# Fitting a nanobody to a helical surface of 4-carboxymuconolactone decarboxylase

This largely helical site on bacterial 4-carboxymuconolactone decarboxylase mixes greasy methionines, leucines and valines with charged side chains. A binder, here a nanobody (VHH), faced the problem of covering nonpolar surface without stranding nearby charges away from water. All structures and binding outcomes described here were computed, not measured.

Target sequence: MAYDADEKTLTAGMQVVEKLGLLAKANPALSDDLRMHTVTALFGTIWTREGLELQERSLITLASLISLNREHELRLHFRGARNLGISKAKIEEVILHLAHYSGWPTAVTANTVLTEVWDEMDGES

Starting nanobody sequence: EVQLVESGGGLVQAGESLRLSCAASGSIEYVFQMGWYRQPPGKQREGVAAIGFTGSIDYAESVKGRFAISKANAKNTVYLQMNSLRPEDTAVYYCKVETIFGAYWGQGTQVTVSS

Predicted complex (target, then binder):
Amino acid sequence: MAYDADEKTLTAGMQVVEKLGLLAKANPALSDDLRMHTVTALFGTIWTREGLELQERSLITLASLISLNREHELRLHFRGARNLGISKAKIEEVILHLAHYSGWPTAVTANTVLTEVWDEMDGES
Amino acid sequence: EVQLVESGGGLVQAGESLRLSCAASGSIEYVFQMGWYRQPPGKQREGVAAIGFTGSIDYAESVKGRFAISKANAKNTVYLQMNSLRPEDTAVYYCKVETIFGAYWGQGTQVTVSS
């Protein structure tokens, strides 16, 4: 397989992925093309824009994943949010807020996943 | 298929040093992280040291201050300098290269530290 990506965009995307710590929990089932587009098109172009800070982008991403009930990606991005310095308390405020917009079961699931991720990460230190 | 080959292992006395090297048999693209793991006798494999895409370095607490990881630019070669070795450092040492598509593991090199 040959995938040709713009070097600047690829480098920028890999730097964002490293800051978020996403590689350690990468999903091995993804096709190579989807991985490359995720690194380049998403992390290399959107996450590098100046209009929002990394922490703000992380919170927006969490809100989307919570509301769509995407647990696999949510686990990755809870870890990413912690690596960016976002507190558990702030994420709990996001979850509580979304209970009123996206439903109580969605919020309960998100809070369960948050607790699991935080406990897992606490055990690593 | 690309293979990772470790070298530099052996038998040494406590307090001595060893330098491990890990080289790929071919080109590996899109590397995010390179590192060293070890498997002590009768125990599970554990992380020792890692060096990331931007040069960030992490060490296991048990080796901090004694071991130093480094990499050779553009060759996907990683090194582990192991100083002040202890009998508890006895293990098979593995290198690992992580890419955005998956990871490569070496076959391992034995390090034995006698008291």

Numbering is sequential along each chain and follows no antibody scheme. The starting design served as the first lead, and each variant was built on and compared with the current lead.

## 1. Y30P, F32Y, F101Y

In the binder's CDR1, Tyr30 lay against target Leu10 and Met36 and hydrogen-bonded to the Tyr3 backbone, while Phe32 covered Met14, Val17 and Leu23. Binder Phe101, in CDR3, rested on target Asp32, Arg35 and Met36. Predicted binding was reduced, and no reliable pose emerged. Proline may have distorted CDR1, or the added hydroxyls may have fitted poorly.

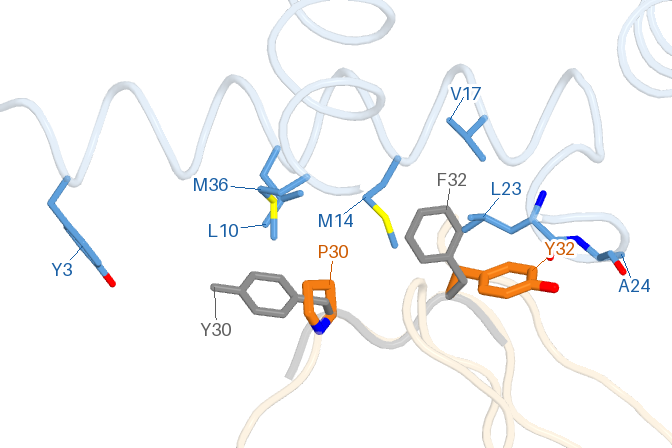
F32Y and Y30P near target Leu10, Met14, Val17, Leu23 and Met36, with old side chains gray, new ones orange and target residues blue. Each close-up shows one of several predicted models, with close polar atoms joined by dashes; the text counts only contacts that most of the models share.

## 2. Y30W, F32T, F53N

The same CDR1 aromatics were replaced along with CDR2's Phe53, which lay across target Thr11, Met14 and Gln15 and hydrogen-bonded to Glu18 through its backbone. The combination was predicted to weaken binding sharply. Its placement was uncertain, but swapping two phenyl rings for small polar groups plausibly left Met14 uncovered.

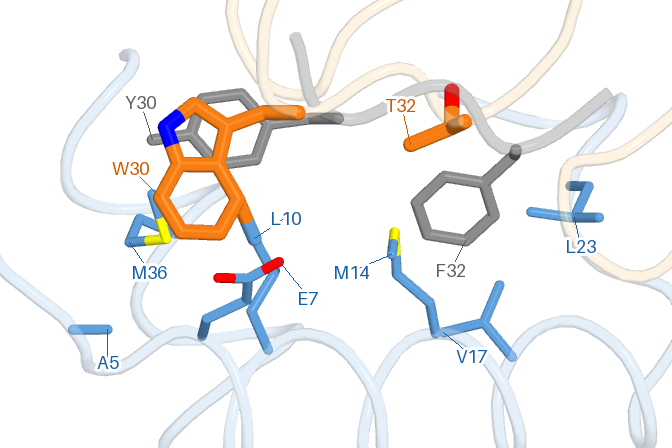
Y30W and F32T beside target Leu10, Met14, Val17, Leu23 and Met36.

## 3. G102R

Binder Gly102, in CDR3, had no lasting contact with the target. With arginine there, predicted binding was improved, and the variant became the current lead. Arg102 formed a salt bridge with target Asp32, so the gain probably came from reaching a carboxylate with a long, positive side chain.

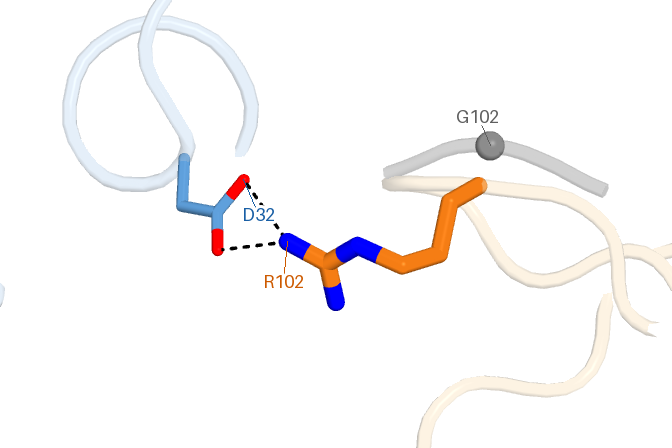
G102R with target Asp32.

## 4. G52L, T54S

In CDR2, Gly52 only grazed target Glu18, whereas Thr54 leaned against it and hydrogen-bonded to it through both backbone and side chain. The pair was predicted to boost binding and was carried forward. Leu52 now pressed against Glu18, and Ser54 kept the hydrogen bonds. Leucine may have supported the glutamate's aliphatic stem while serine held its tip, though neither substitution was tested alone.

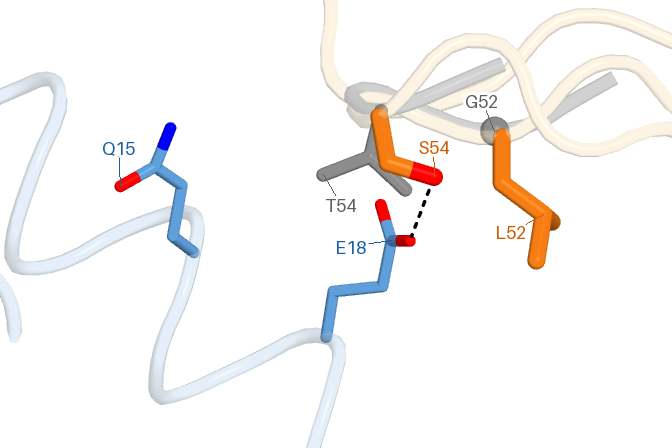
T54S and G52L near target Gln15 and Glu18.

## 5. Y30H, S54G, F101S

Binder Tyr30 covered target Leu10 and Met36, Ser54 hydrogen-bonded to Glu18, and Phe101 lay over Asp32, Arg35 and Met36. Predicted binding was greatly reduced. The variant could not be placed with confidence; losing nonpolar cover on Met36 and a hydroxyl at Glu18 could both have contributed.

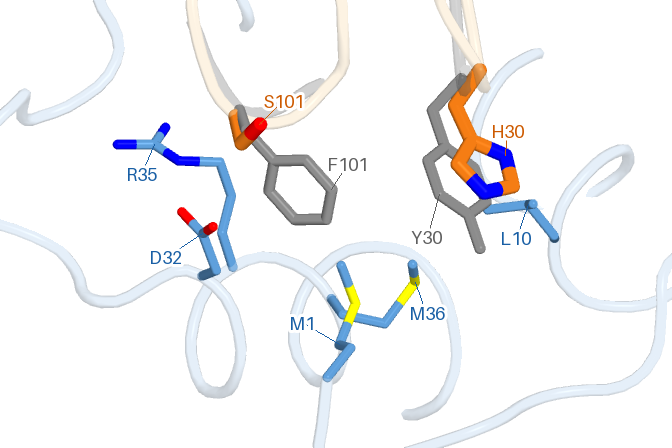
Y30H and F101S laid onto the earlier design's pose, near target Leu10, Asp32, Arg35 and Met36.

## 6. V31I, F32M, T99S

Binder Val31 brushed target Met14, Phe32 contacted Met14, Val17, Glu18 and Leu23, and Thr99 brushed Leu23. Together the substitutions were predicted to strengthen binding, giving a new lead.

Met32 kept Met14, Val17 and Glu18 but released Leu23. Ile31 stayed marginal at Met14, as was Ser99 at Ala24. Meanwhile the binder's unchanged Glu98 gained hydrogen bonds to the target backbone at Ala24 and Lys25. A flexible methionine and a smaller serine may have let CDR3 settle closer, but their separate effects were unknown.

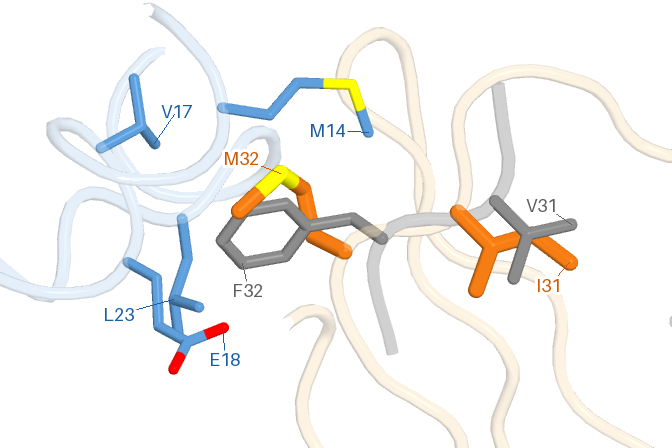
F32M and V31I with target Met14, Val17, Glu18 and Leu23.

## 7. S54G, S56E

Binder Ser54 hydrogen-bonded to target Glu18, which Ser56 by now only skimmed. This pair was predicted to diminish binding severely. Neither new residue held a steady contact, and Glu18 lost the Leu52 contact and the Phe53 backbone bond. It met binder Gln33 and lay against Phe53 instead, while Met32 reached target Leu23. Removing a hydroxyl and adding a like charge probably unsettled the grip on Glu18.

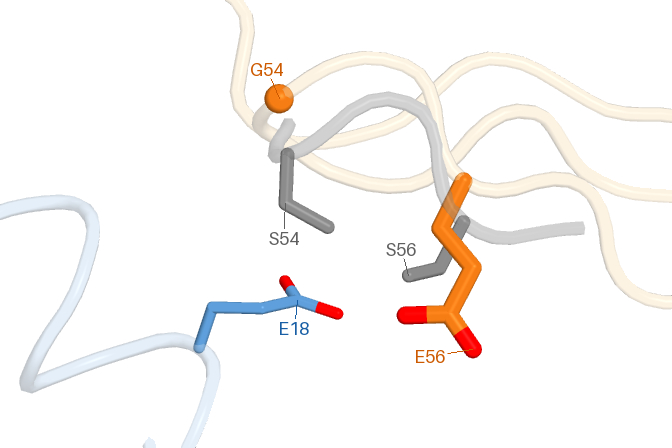
S54G and S56E near target Glu18.

## 8. F53L

Binder Phe53 spanned target Thr11, Met14 and Gln15, its backbone bonded to Glu18. Leucine was predicted to weaken binding. It retained all but Thr11; elsewhere, Met32 picked up target Leu23, while binder Glu98 lost Leu23 and its bonds to Ala24 and Lys25. The ring's longer reach apparently helped seat the whole nanobody.

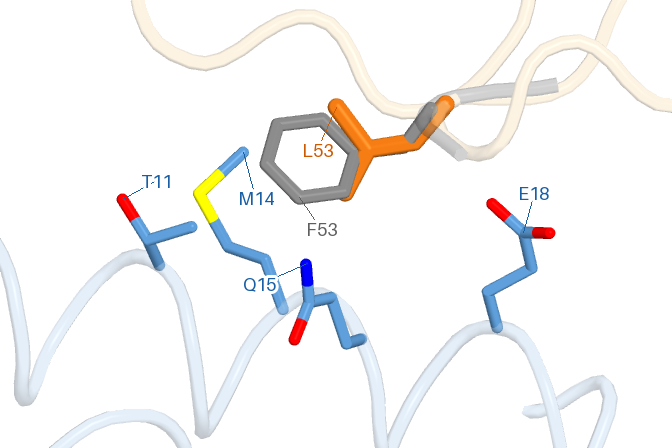
F53L against target Thr11, Met14, Gln15 and Glu18.

## 9. S54N

The binder's Ser54 held target Glu18 through its hydroxyl and backbone. With asparagine, predicted binding was strongly reduced. Asn54 made no stable contact, Phe53 lost target Thr11 and its bond to Glu18, and Glu98 lost its bond to Ala24. Although an amide can donate hydrogen bonds, it seemingly lacked the geometry that serine and threonine offered.

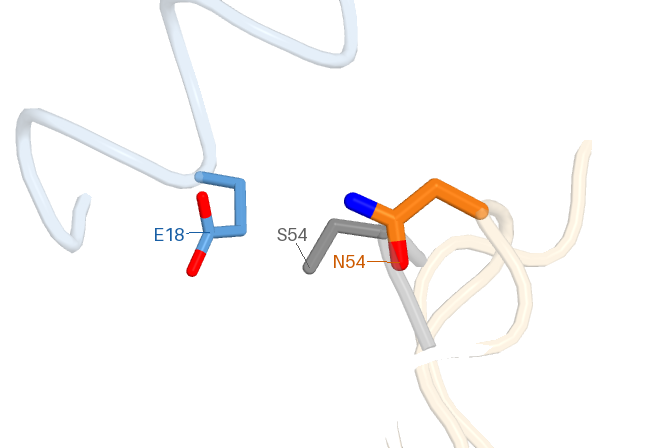
S54N beside target Glu18.

## 10. M32Y, E98Y, R102H

Binder Met32 touched target Met14, Val17 and Glu18; Glu98 lay against Leu23 and bonded to the Ala24 and Lys25 backbone; Arg102 paired with Asp32. The substitutions were predicted to diminish binding markedly. Tyr32 traded Glu18 for Leu23, Tyr98 merely grazed Ala24, and His102 had no steady partner. The simultaneous loss of backbone bonds and salt bridge was the likely cost.

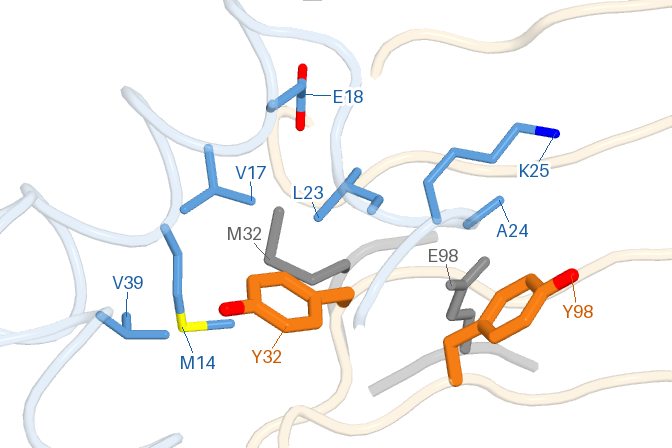
M32Y and E98Y among target Met14, Val17, Glu18, Leu23, Ala24 and Lys25.

## 11. S99Q

Binder Ser99 made only glancing contact with target Ala24. Predicted binding was much reduced with glutamine. Gln99 touched Ala24 just as lightly, but neighboring Glu98 lost its bonds to Ala24 and Lys25. A longer side chain perhaps shifted CDR3, suggesting that this position mattered through loop shape.

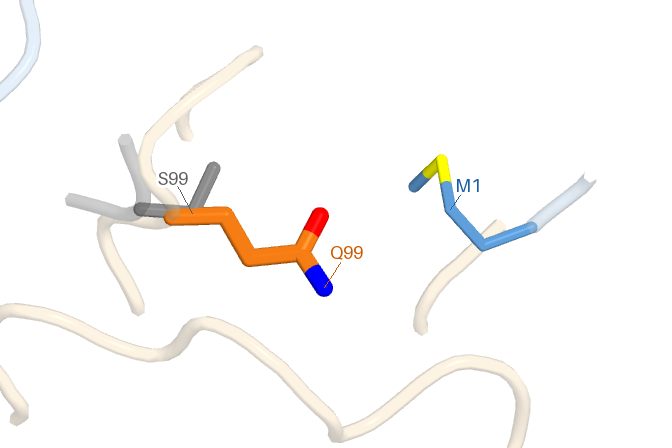
S99Q with target Met1.

## 12. M32G, S99W, F101M

Binder Met32 lay against target Met14, Val17 and Glu18, Ser99 bordered Ala24, and Phe101 covered Asp32, Arg35 and Met36. Replacing them was predicted to weaken binding greatly. No dependable pose was found. Glycine may have left a cavity and tryptophan crowded CDR3, while methionine lacked a flat ring.

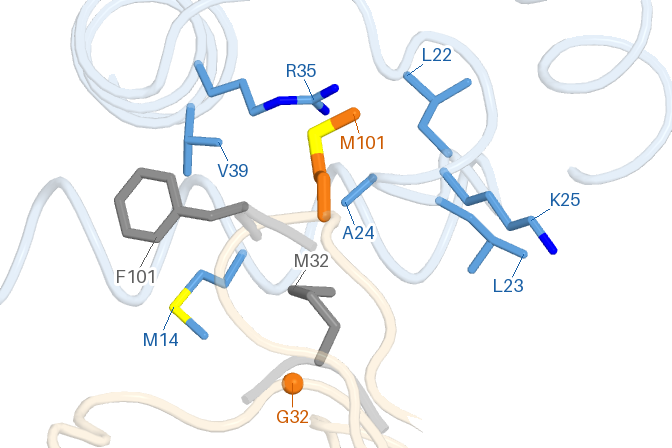
F101M and M32G laid onto the earlier design's pose, near target Met14, Leu23, Arg35 and Val39.

## 13. S54R, F101K

These substitutions put positive charges at binder Ser54, bonded to target Glu18, and Phe101, which rested on Asp32, Arg35 and Met36. Predicted binding was sharply reduced, and the pose was unresolved. Despite the nearby acids, arginine was probably too long for serine's place, and lysine may have been repelled by Arg35.

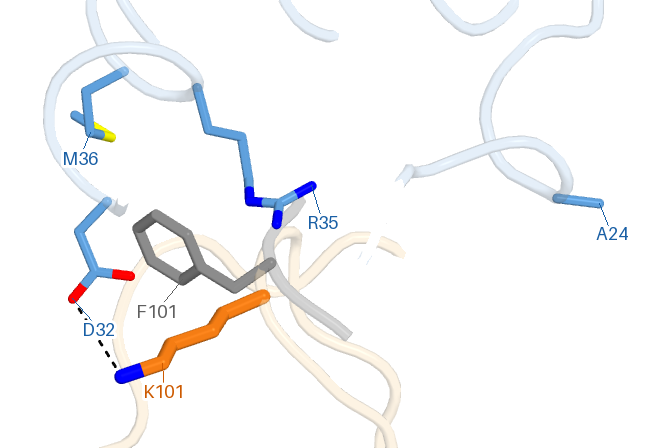
F101K near target Ala24, Asp32, Arg35 and Met36.

## 14. L52I, F53D

Binder Leu52 leaned on target Glu18, and Phe53 covered Thr11, Met14 and Gln15 while bonding to Glu18. The change was predicted to diminish binding heavily, and it yielded no trustworthy pose. Aspartate removed a ring and brought negative charge near Glu18, a plausible cause, although isoleucine's branching could also have mattered.

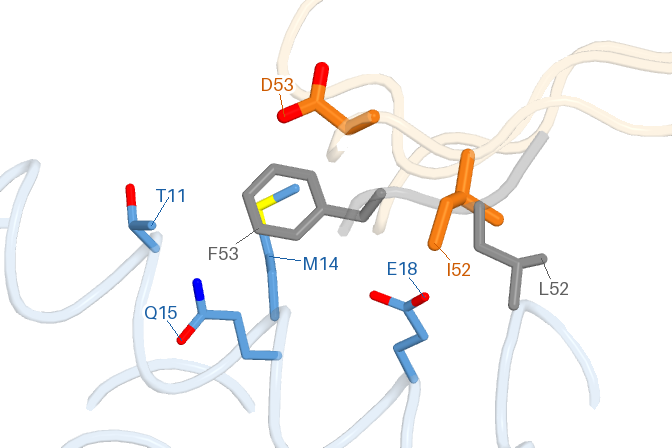
F53D and L52I with target Thr11, Met14, Gln15 and Glu18.

## 15. Y30F, F53M, I100L

Binder Tyr30 contacted target Leu10, Met14 and Met36; Phe53 covered Thr11, Met14 and Gln15; Ile100 met Met14, Met36 and Val39. Predicted binding was greatly reduced. Phe30 and Leu100 both lost Met14, and Met53 lost Thr11. Binder Met32 moved from Glu18 to Leu23, and Glu98's bonds to the target backbone disappeared. Nonpolar character alone apparently could not replace the original shapes.

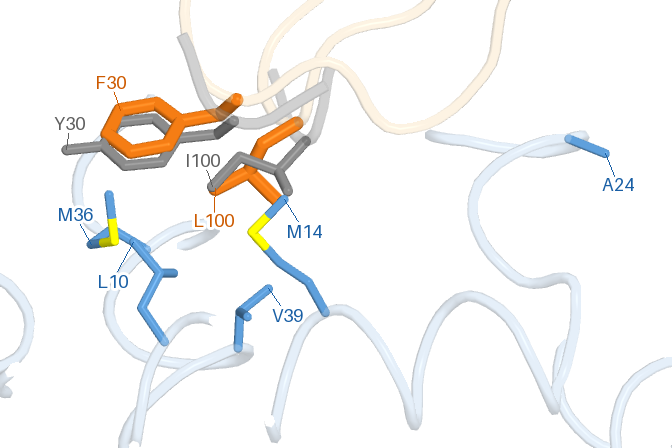
I100L and Y30F near target Leu10, Met14, Met36 and Val39.

## 16. M32H

Binder Met32 nestled against target Met14, Val17 and Glu18. Histidine was predicted to weaken binding substantially. His32 contacted only Leu23, and Glu98 lost Leu23 along with its bonds to Ala24 and Lys25. The polar ring probably suited this greasy patch poorly and displaced Glu98.

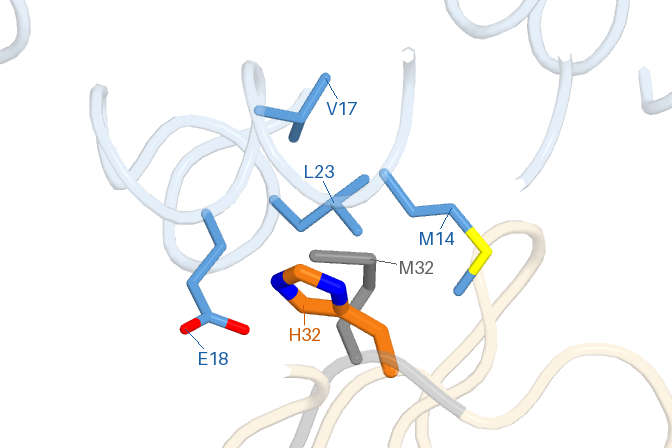
M32H with target Met14, Val17, Glu18 and Leu23.

## 17. R102Y

Binder Arg102 formed the salt bridge to target Asp32. With tyrosine, predicted binding was reduced. Tyr102 only brushed Ala24 and Asp32, supporting the inference that arginine's charge mattered more than its bulk.

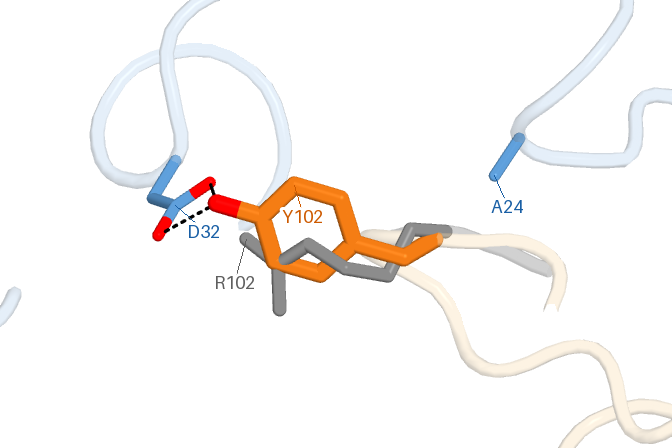
R102Y near target Ala24 and Asp32.

## The final design

Variant 6 remained the best overall, carrying V31I, F32M, G52L, T54S, T99S and G102R. Its predicted binding was much improved over the start, with moderate confidence in the modelled interface.

Final nanobody sequence: EVQLVESGGGLVQAGESLRLSCAASGSIEYIMQMGWYRQPPGKQREGVAAILFSGSIDYAESVKGRFAISKANAKNTVYLQMNSLRPEDTAVYYCKVESIFRAYWGQGTQVTVSS

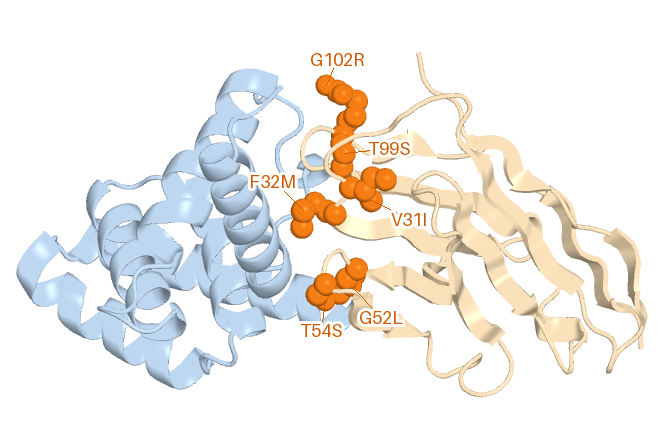
The whole final complex, with the target pale blue, the binder pale orange and side chains that differ from the start as orange spheres.

## What this target wants from a binder

The predictions favored closely fitted nonpolar cover around target Met14 and Met36, supplied by binder Tyr30, Met32, Phe53, Ile100 and Phe101. The ring at 53 outperformed leucine, and methionine at 32 outperformed histidine. Positions 30, 100 and 101 were changed only in combinations, so their individual requirements were less certain.

Around that core, the predictions favored specific polar partners: a small hydroxyl residue at binder position 54 for target Glu18, with Leu52 alongside; Glu98 for the Ala24 and Lys25 backbone, with a small neighbor at 99; and arginine at 102 for Asp32.

They argued against polar or charged replacements in the nonpolar core, added acids near Glu18, bulk at 54 or 99, and giving up the salt bridge. Even mild substitutions could cost predicted binding, often while disturbing Glu98's hydrogen bonds elsewhere in the interface.